Sequence changes at a nanobody interface with a Nitrospirales DUF2203 family protein

The starting design is a nanobody of 117 residues, modelled against a DUF2203 family protein from Nitrospirales. The structures and the outcomes below alike come from computation, not from experiment, so whether any of these designs really binds is unknown.

Target sequence: MSDSGFPFSSERIFTLSEANALVPELEQHWTSIKQGRQILIDTRDEVKKASEKASVGGGTVVGVQYIKGLQDINGSLHAIQEMGVVIKDVEIGLCDFPFMYNDKLVFLCWKSGEDTVRWWHDIDSGYSNRQPIDQPEH

Starting nanobody sequence: QVQLAESGGGLVQPGGSLRLSCSASGGSNVIEDMGWYRQAPGKQRELVASIFVFDSRDTNYADSVKGRFTISRDNVEKRVYLEMNNLKPEDTAVYYCNAKTLFGEYWGQGTQVTVSS

Co-folded model of the target and the binder:
């Protein structure tokens, strides 16, 4: 029971209540990541043009706004990771929470935009295979 | 420091297919782009395909491979794939995985693709 063979002694295990309590803060970070993504998208063409010219005869030019977008994304990803949350997909805002169920390690699964944590899946599967949490009377 | 590992190269007949894989590990910096370059003997290294990590619809292909090659990424891992279909002798080259971060570009060791007529 106590030794499941998982190397997670330095990793956090969540209860459902703990995971749900983080959802508001996670949404704030994903809002920042989405804003950073939009900055990258908006400046992407200029970065591409500068990269093409640099390959002909000059160095790489990266816009100040593009760098700030990357820094904002990196800061928020770091903050989420410090909560013990596992980031699974930056594009759609997919996060997993390690969760122990009947002595088996699984993931609670949450995507930005969902108001609570309602899904789970096995460690070796993912978002497309997630199952609803069915526990109200149990 | 990002480390890149390629696999999937080899010898194939014209008209055949190969799938290249590249995984990124190490480093604490966000990878913004991943892709594939190739270099044939006596030629300059050229872009084959690239994909933007933050918008997987933002892809770029060399004209010579459009419609034949497809780049994609794994939602779970820092991994990209290059599916190469309808291979031609002129596709013979060493294929290199590439990743771009704030601090520069990183390259794999390369994997040989040979299309023999």
């Amino acid at each position: 029971m106590s030794d499941s063979g998982f190397p997670f002694s330095s990793e956090r295990i969540f209860t459902l209540s703990e995971a749900n309590a983080l959802v508001p803060e996670l949404e704030q970070h994903w809002t920042s990541i989405k804003q950073g993504r939009q900055i990258l998208i908006d400046t992407r063409d200029e970065v591409k043009k500068a990269s093409e010219k640099a390959s002909v005869g000059g160095g790489t030019v990266v816009g100040v706004q593009y760098i700030k977008g990357l820094q904002d994304i990196n800061g928020s990803l770091h903050a989420i990771q410090e909560m013990g949350v596992v980031i699974k997909d930056v594009e759609i805002g997919l996060c997993d929470f390690p969760f122990m169920y009947n002595d088996k390690l699984v993931f609670l699964c949450w995507k930005s935009g969902e108001d609570t944590v309602r899904w789970w899946h096995d460690i070796d599967s993912g978002y497309s295979n997630r199952q609803p949490i069915d526990q109200p009377e149990h | 420091q990002v480390q890149l590992a390629e696999s999937g190269g080899g010898l194939v007949q014209p008209g055949g297919s190969l799938r290249l894989s590249c995984s990124a590990s190490g480093g604490s910096n966000v990878i913004e782009d991943m892709g594939w370059y190739r270099q044939a003997p006596g030629k300059q290294r050229e872009l084959v395909a690239s994909i933007f990590v933050f918008d997987s619809r933002d892809t770029n292909y060399a004209d010579s491979v459009k419609g034949r090659f497809t780049i994609s990424r794994d939602n779970v891992e820092k991994r990209v794939y290059l599916e190469m279909n309808n291979l031609k002798p002129e596709d013979t080259a060493v294929y290199y995985c590439n990743a771009k971060t704030l601090f520069g570009e990183y390259w794999g060791q390369g994997t040989q693709v040979t299309v023999s007529s």

In the model, the nanobody sits mainly on helical residues of the target, using its first two CDR loops and a smaller part of the third. In CDR1, V30 lies against target N74, E32 hydrogen-bonds to target Y66 and also contacts L70, and D33 forms a salt bridge with target R44. In CDR2, F52 packs against target L40 and R44, while F54 reaches R37, L40 and I73 and adds a hydrogen bond from its own backbone to R37. Binder D55 lies near target E91, a residue of like charge. S56 hydrogen-bonds to E91 through both backbone and side chain, and D58 forms salt bridges with target R44 and K48. Framework residue R73 pairs with E91, and L102 in CDR3 rests on target I67 and L70. Each round below introduces one or two substitutions into the template, the best design so far, which at the outset is this starting design.

Round 1 combines F54R and S56N, both in CDR2. For this variant, predicted affinity for the target falls far below that of the template, which is retained. F54 packs on R37, L40 and I73, and S56 hydrogen-bonds to E91. The variant has no reliable modelled placement, so its new contacts cannot be read. One likely factor is that arginine brings a positive charge close to target R37 in place of a hydrophobic ring, although the pair does not separate the two effects.

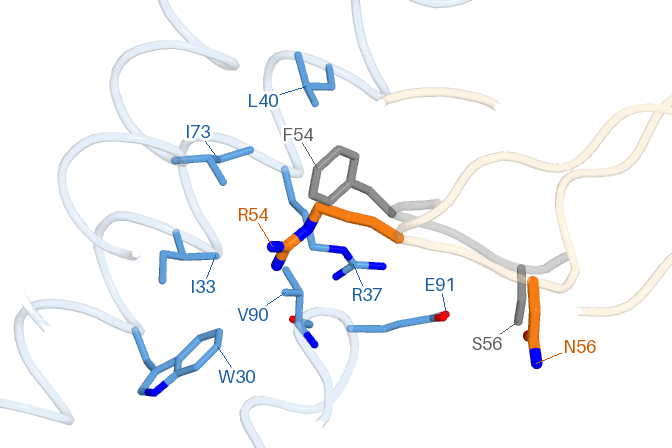
Close-up of F54R and S56N laid onto the earlier design's pose, with old side chains gray, new ones orange and target residues, including R37, L40, I73 and E91, blue. Dashes in these pictures mark polar contacts in a single prediction; the text follows the consensus of the predictions, so the two can differ.

Round 2 combines E32V in CDR1 with S56Y in CDR2. The variant looks like a worse binder than the template in the predictions, and the template is unchanged. E32 hydrogen-bonds to target Y66 and packs on Y66 and L70; V32 keeps only the L70 contact. Y56 has just a marginal contact with E91, where serine formed hydrogen bonds. Valine's side chain cannot hydrogen-bond, which may explain part of the loss, but the two substitutions are not separated.

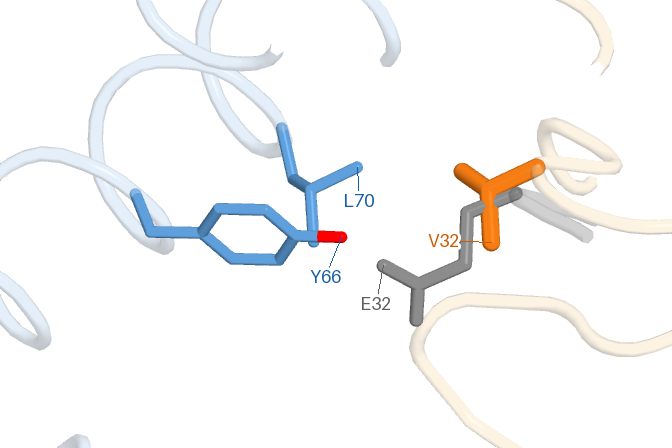
Close-up of E32V, with the old side chain gray, the new one orange and target residues Y66 and L70 blue.

Round 3 combines F52Y and D58W, both in CDR2. Under this variant, interaction with the target is predicted to be strongly disfavoured, and the template stands. F52 packs on target L40 and R44, while D58 forms salt bridges with R44 and K48. No trustworthy pose emerges for the replacements. Tryptophan has no negative charge to offer the two basic target residues, a plausible reason for the drop, though the share due to F52Y remains unknown.

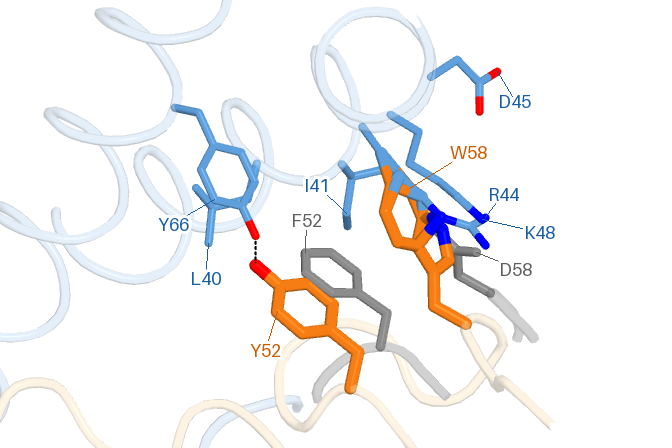
Close-up of F52Y and D58W, with old side chains gray, new ones orange and target residues, including L40, R44 and K48, blue.

Round 4 combines D33G in CDR1 with F52N in CDR2. Following these substitutions, the complex is predicted to be much less stable, and the template is kept. D33 has a salt bridge with target R44, and F52 packs on L40 and the same R44. The model gives no dependable position for either new residue. Glycine removes the charge and asparagine replaces an aromatic ring with a small polar group, so both changes plausibly contribute, in proportions this round cannot show.

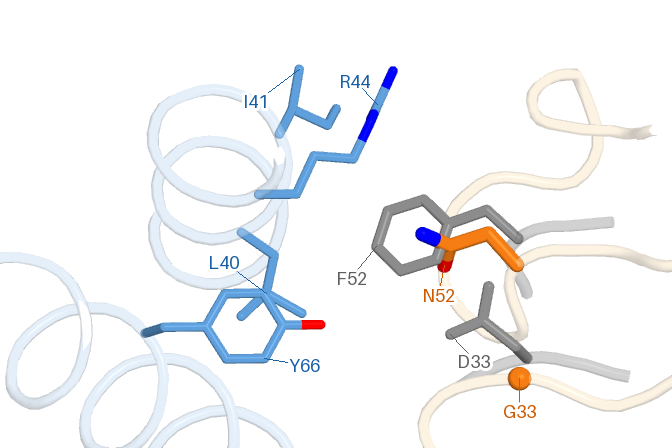
Close-up of D33G and F52N, with old side chains gray, new ones orange and target residues, including L40, R44 and Y66, blue.

Round 5 tests S56N alone in CDR2. For this variant, predicted affinity stays about level with the template, which is not replaced. S56 hydrogen-bonds to target E91; N56 holds no lasting contact with the target, and the salt bridge between binder R73 and E91 also disappears. The contacts alone would suggest a loss, and they do not explain why none is predicted. Because S56N is tolerated here, the large drop in round 1 points towards F54R.

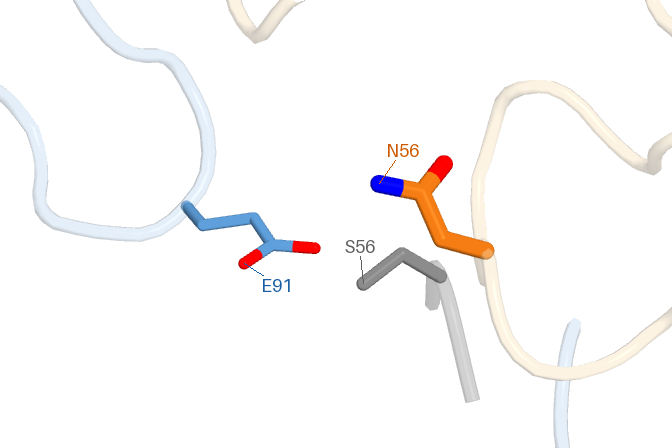
Close-up of S56N, with the old side chain gray, the new one orange and target residue E91 blue.

Round 6 combines S56R in CDR2 with K100M in CDR3. The variant looks like neither a better nor a worse binder than the template in the predictions, and the template carries on. The hydrogen bonds from S56 to target E91 are lost, and R56 forms no stable contact in their place. Residue 100 has no consistent target contact as lysine or as methionine. The nanobody's pose also shifts, and the contacts do not explain the near-equal result.

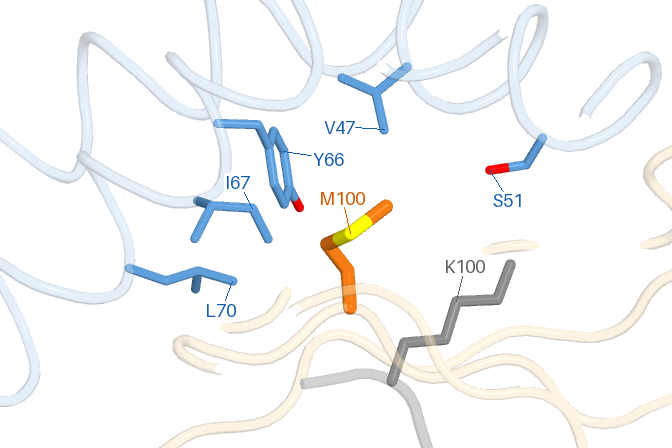
Close-up of K100M, with the old side chain gray, the new one orange and target residues, including Y66, I67 and L70, blue.

Round 7 tests V53A in CDR2. Under this variant, interaction with the target is predicted to be essentially unaffected, and the template is retained. V53 has only a slight contact with target E91, and so does A53. Elsewhere, V30 gains a backbone hydrogen bond to target N74 and E32 gains a salt bridge with R44, yet no overall benefit is predicted. Trimming a side chain that contributes little contact probably costs little.

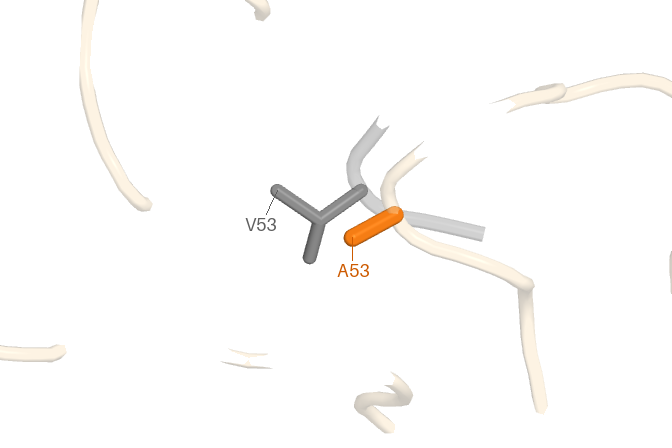
Close-up of V53A, with the old side chain gray and the new one orange, and no target residue close enough to be drawn.

Round 8 combines V30I in CDR1 with F54I in CDR2. Following these substitutions, the complex is predicted to be less stable, and the template is unchanged. Residue 30 moves its packing from target N74 to I73. I54 keeps the backbone hydrogen bond to R37 and the packing on R37 and L40, but loses I73. Isoleucine lacks the aromatic ring of phenylalanine, which may weaken this contact, although the pair alone does not assign the loss.

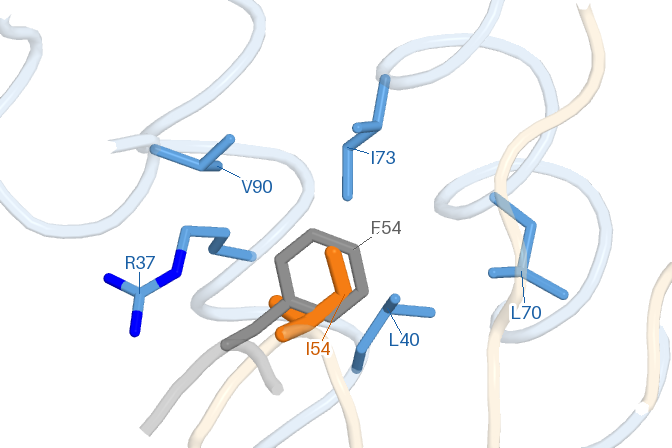
Close-up of F54I, with the old side chain gray, the new one orange and target residues, including R37, L40 and I73, blue.

Round 9 combines D33E in CDR1 with S56T in CDR2. For this variant, predicted affinity stays about level with the template, which stands. E33 preserves the salt bridge with target R44, while T56 loses the hydrogen bonds to E91 and finds no steady contact. Glutamate carries the same negative charge as aspartate, which probably explains why the R44 pairing survives.

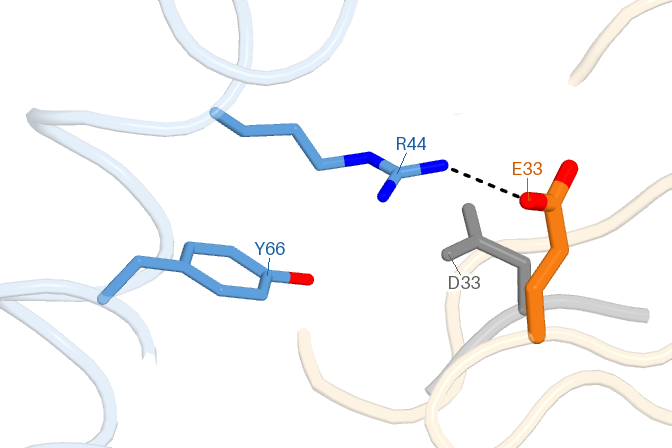
Close-up of D33E, with the old side chain gray, the new one orange and target residues R44 and Y66 blue.

Round 10 tests F52V in CDR2. The variant looks like a far worse binder than the template in the predictions, and the template is kept. F52 packs on target L40 and R44, whereas V52 has no well-defined modelled position. Valine is still hydrophobic but is smaller and has no ring, so it probably fills this part of the interface poorly.

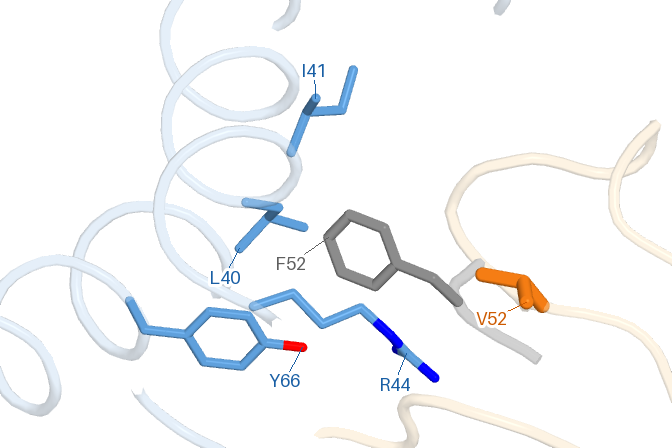
Close-up of F52V, with the old side chain gray, the new one orange and target residues L40, I41, R44 and Y66 blue.

Round 11 tests F52W at the same CDR2 position. Under this variant, interaction with the target is predicted to be disfavoured, and the template is not replaced. W52 retains the contacts with target L40 and R44 and adds I41 and Y66, so the contact list grows while the prediction worsens. The contacts do not explain this; tryptophan's extra bulk may simply fit less well.

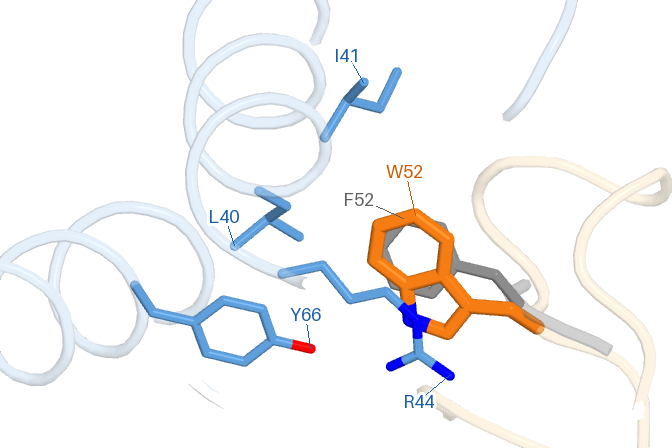
Close-up of F52W, with the old side chain gray, the new one orange and target residues L40, I41, R44 and Y66 blue.

Round 12 tests V30I alone in CDR1. Following this substitution, the complex is predicted to be more stable, and the V30I design becomes the template. I30 keeps the contact with target N74 and adds L70. Framework residues also gain contacts, N75 with target D89 and V76 with K88, while D58 loses its salt bridge with K48. Isoleucine's slightly larger hydrophobic side chain plausibly suits the added contact with L70. The result also suggests that F54I caused the loss in round 8.

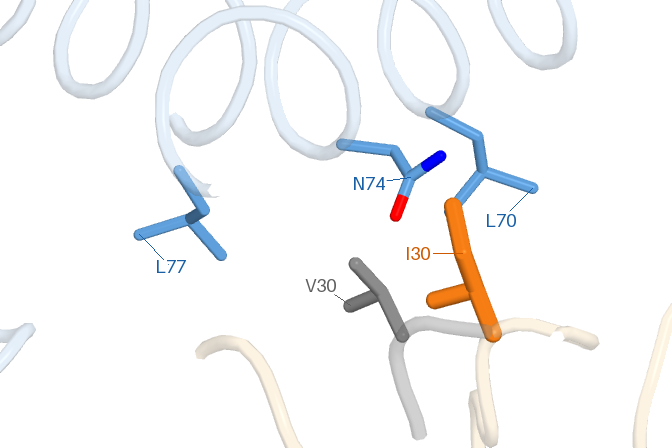
Close-up of V30I, with the old side chain gray, the new one orange and target residues L70, N74 and L77 blue.

Round 13 adds F54V in CDR2 to the V30I template. For this variant, predicted affinity falls below that of the template, which remains the V30I design. There, F54 packs on target L40, L70 and I73; V54 packs on R37 and L40 and keeps the backbone hydrogen bond to R37. The pose shifts, I30 moves from L70 and N74 to I73, D58 no longer packs on R44, and N29 gains a hydrogen bond to N74. Valine's smaller size may account for some of the loss, but the contact changes are mixed.

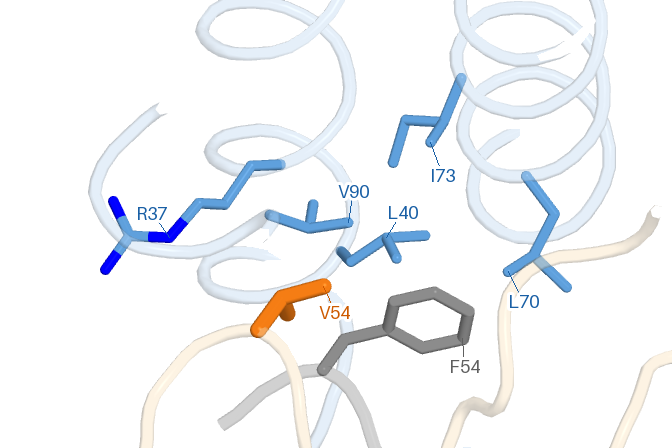
Close-up of F54V, with the old side chain gray, the new one orange and target residues, including R37, L40, L70 and I73, blue.

Round 14 tests D33T in CDR1. The variant looks like a worse binder than the template in the predictions, and the template stays the same. D33 forms a salt bridge with target R44, but T33 makes only a faint contact with it, and D58 also stops packing on R44. Threonine is uncharged, so losing the charge pairing is the likely reason.

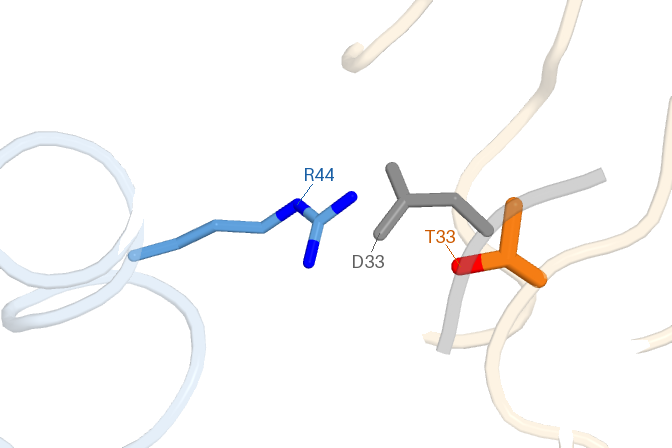
Close-up of D33T, with the old side chain gray, the new one orange and target residue R44 blue.

Round 15 tests D55M in CDR2. Under this variant, interaction with the target is predicted to be strongly disfavoured, and the V30I template is retained. In that template D55 packs on target I41, while M55 cannot be placed with confidence. Methionine is hydrophobic and might have been expected to suit I41, so the known contacts do not explain the size of the drop.

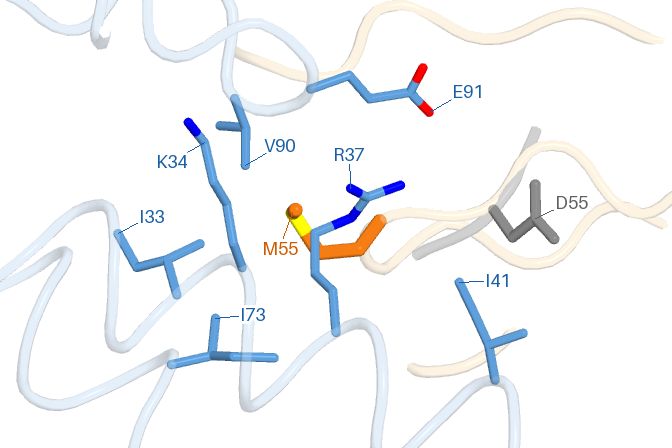
Close-up of D55M laid onto the earlier design's pose, with the old side chain gray, the new one orange and target residues, including R37, I41, I73 and E91, blue.

Round 16 combines F54V and S56G, both in CDR2. Following these substitutions, the complex is predicted to be more stable, and the variant becomes the template. V54 keeps the backbone hydrogen bond to target R37 and packs on R37 and I41, while G56 gives up the hydrogen bonds to E91. As in round 13, the pose shifts, N29 engages N74 and I30 packs on I73. F54V alone was unfavourable, so the gain depends on having S56G with it. The contacts do not show why, and S56G was not tested alone.

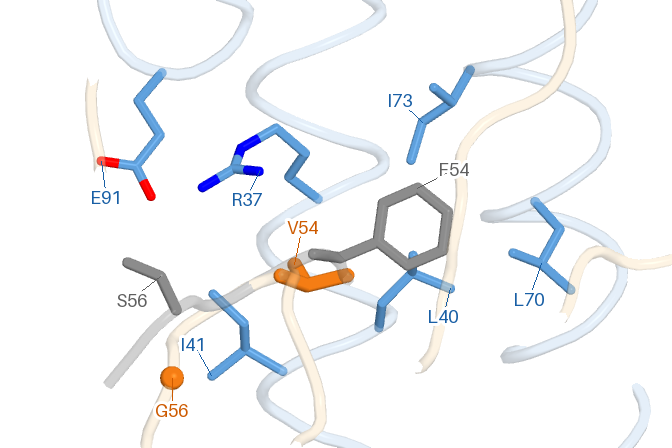
Close-up of F54V and S56G, with old side chains gray, new ones orange and target residues, including R37, L40, I41, I73 and E91, blue.

The best design overall is therefore the starting nanobody with V30I, F54V and S56G, and it is predicted to bind better than the start.

Final nanobody sequence: QVQLAESGGGLVQPGGSLRLSCSASGGSNIIEDMGWYRQAPGKQRELVASIFVVDGRDTNYADSVKGRFTISRDNVEKRVYLEMNNLKPEDTAVYYCNAKTLFGEYWGQGTQVTVSS

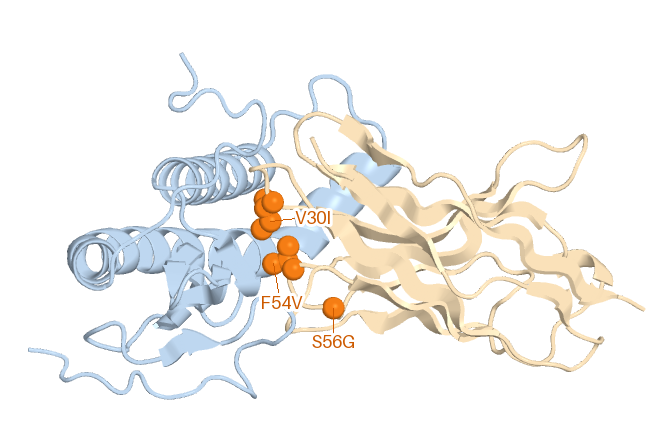
The whole final complex, with the target pale blue, the binder pale orange and the side chains that differ from the start shown as orange spheres.

The final interface is modelled with moderate confidence. For this target, the predictions favor a binder that matches a mixed surface of hydrophobic and basic helical residues. Position 33 wants a negative charge facing target R44: glutamate preserves the pairing, threonine weakens the design, and glycine appears only in a poor pair. D58 probably plays a similar role towards R44 and K48, though its one replacement, tryptophan, was tested alongside F52Y. Position 52 favors phenylalanine, since valine and tryptophan are each worse alone; tyrosine and asparagine were tried only in pairs.

At position 30, isoleucine is favored over valine, near target L70, I73 and N74. Position 54 depends on its surroundings: phenylalanine beats valine when S56 is present, but valine with G56 does better still, and arginine is best avoided. Position 56 tolerates several residues, so its hydrogen bonds to E91 seem dispensable. E32 is worth keeping for its contacts with Y66 and L70, although the evidence comes from a pair, and D55 should not become methionine, for reasons the contacts leave open. A longer contact list is not by itself a sign of a better design, as F52W shows.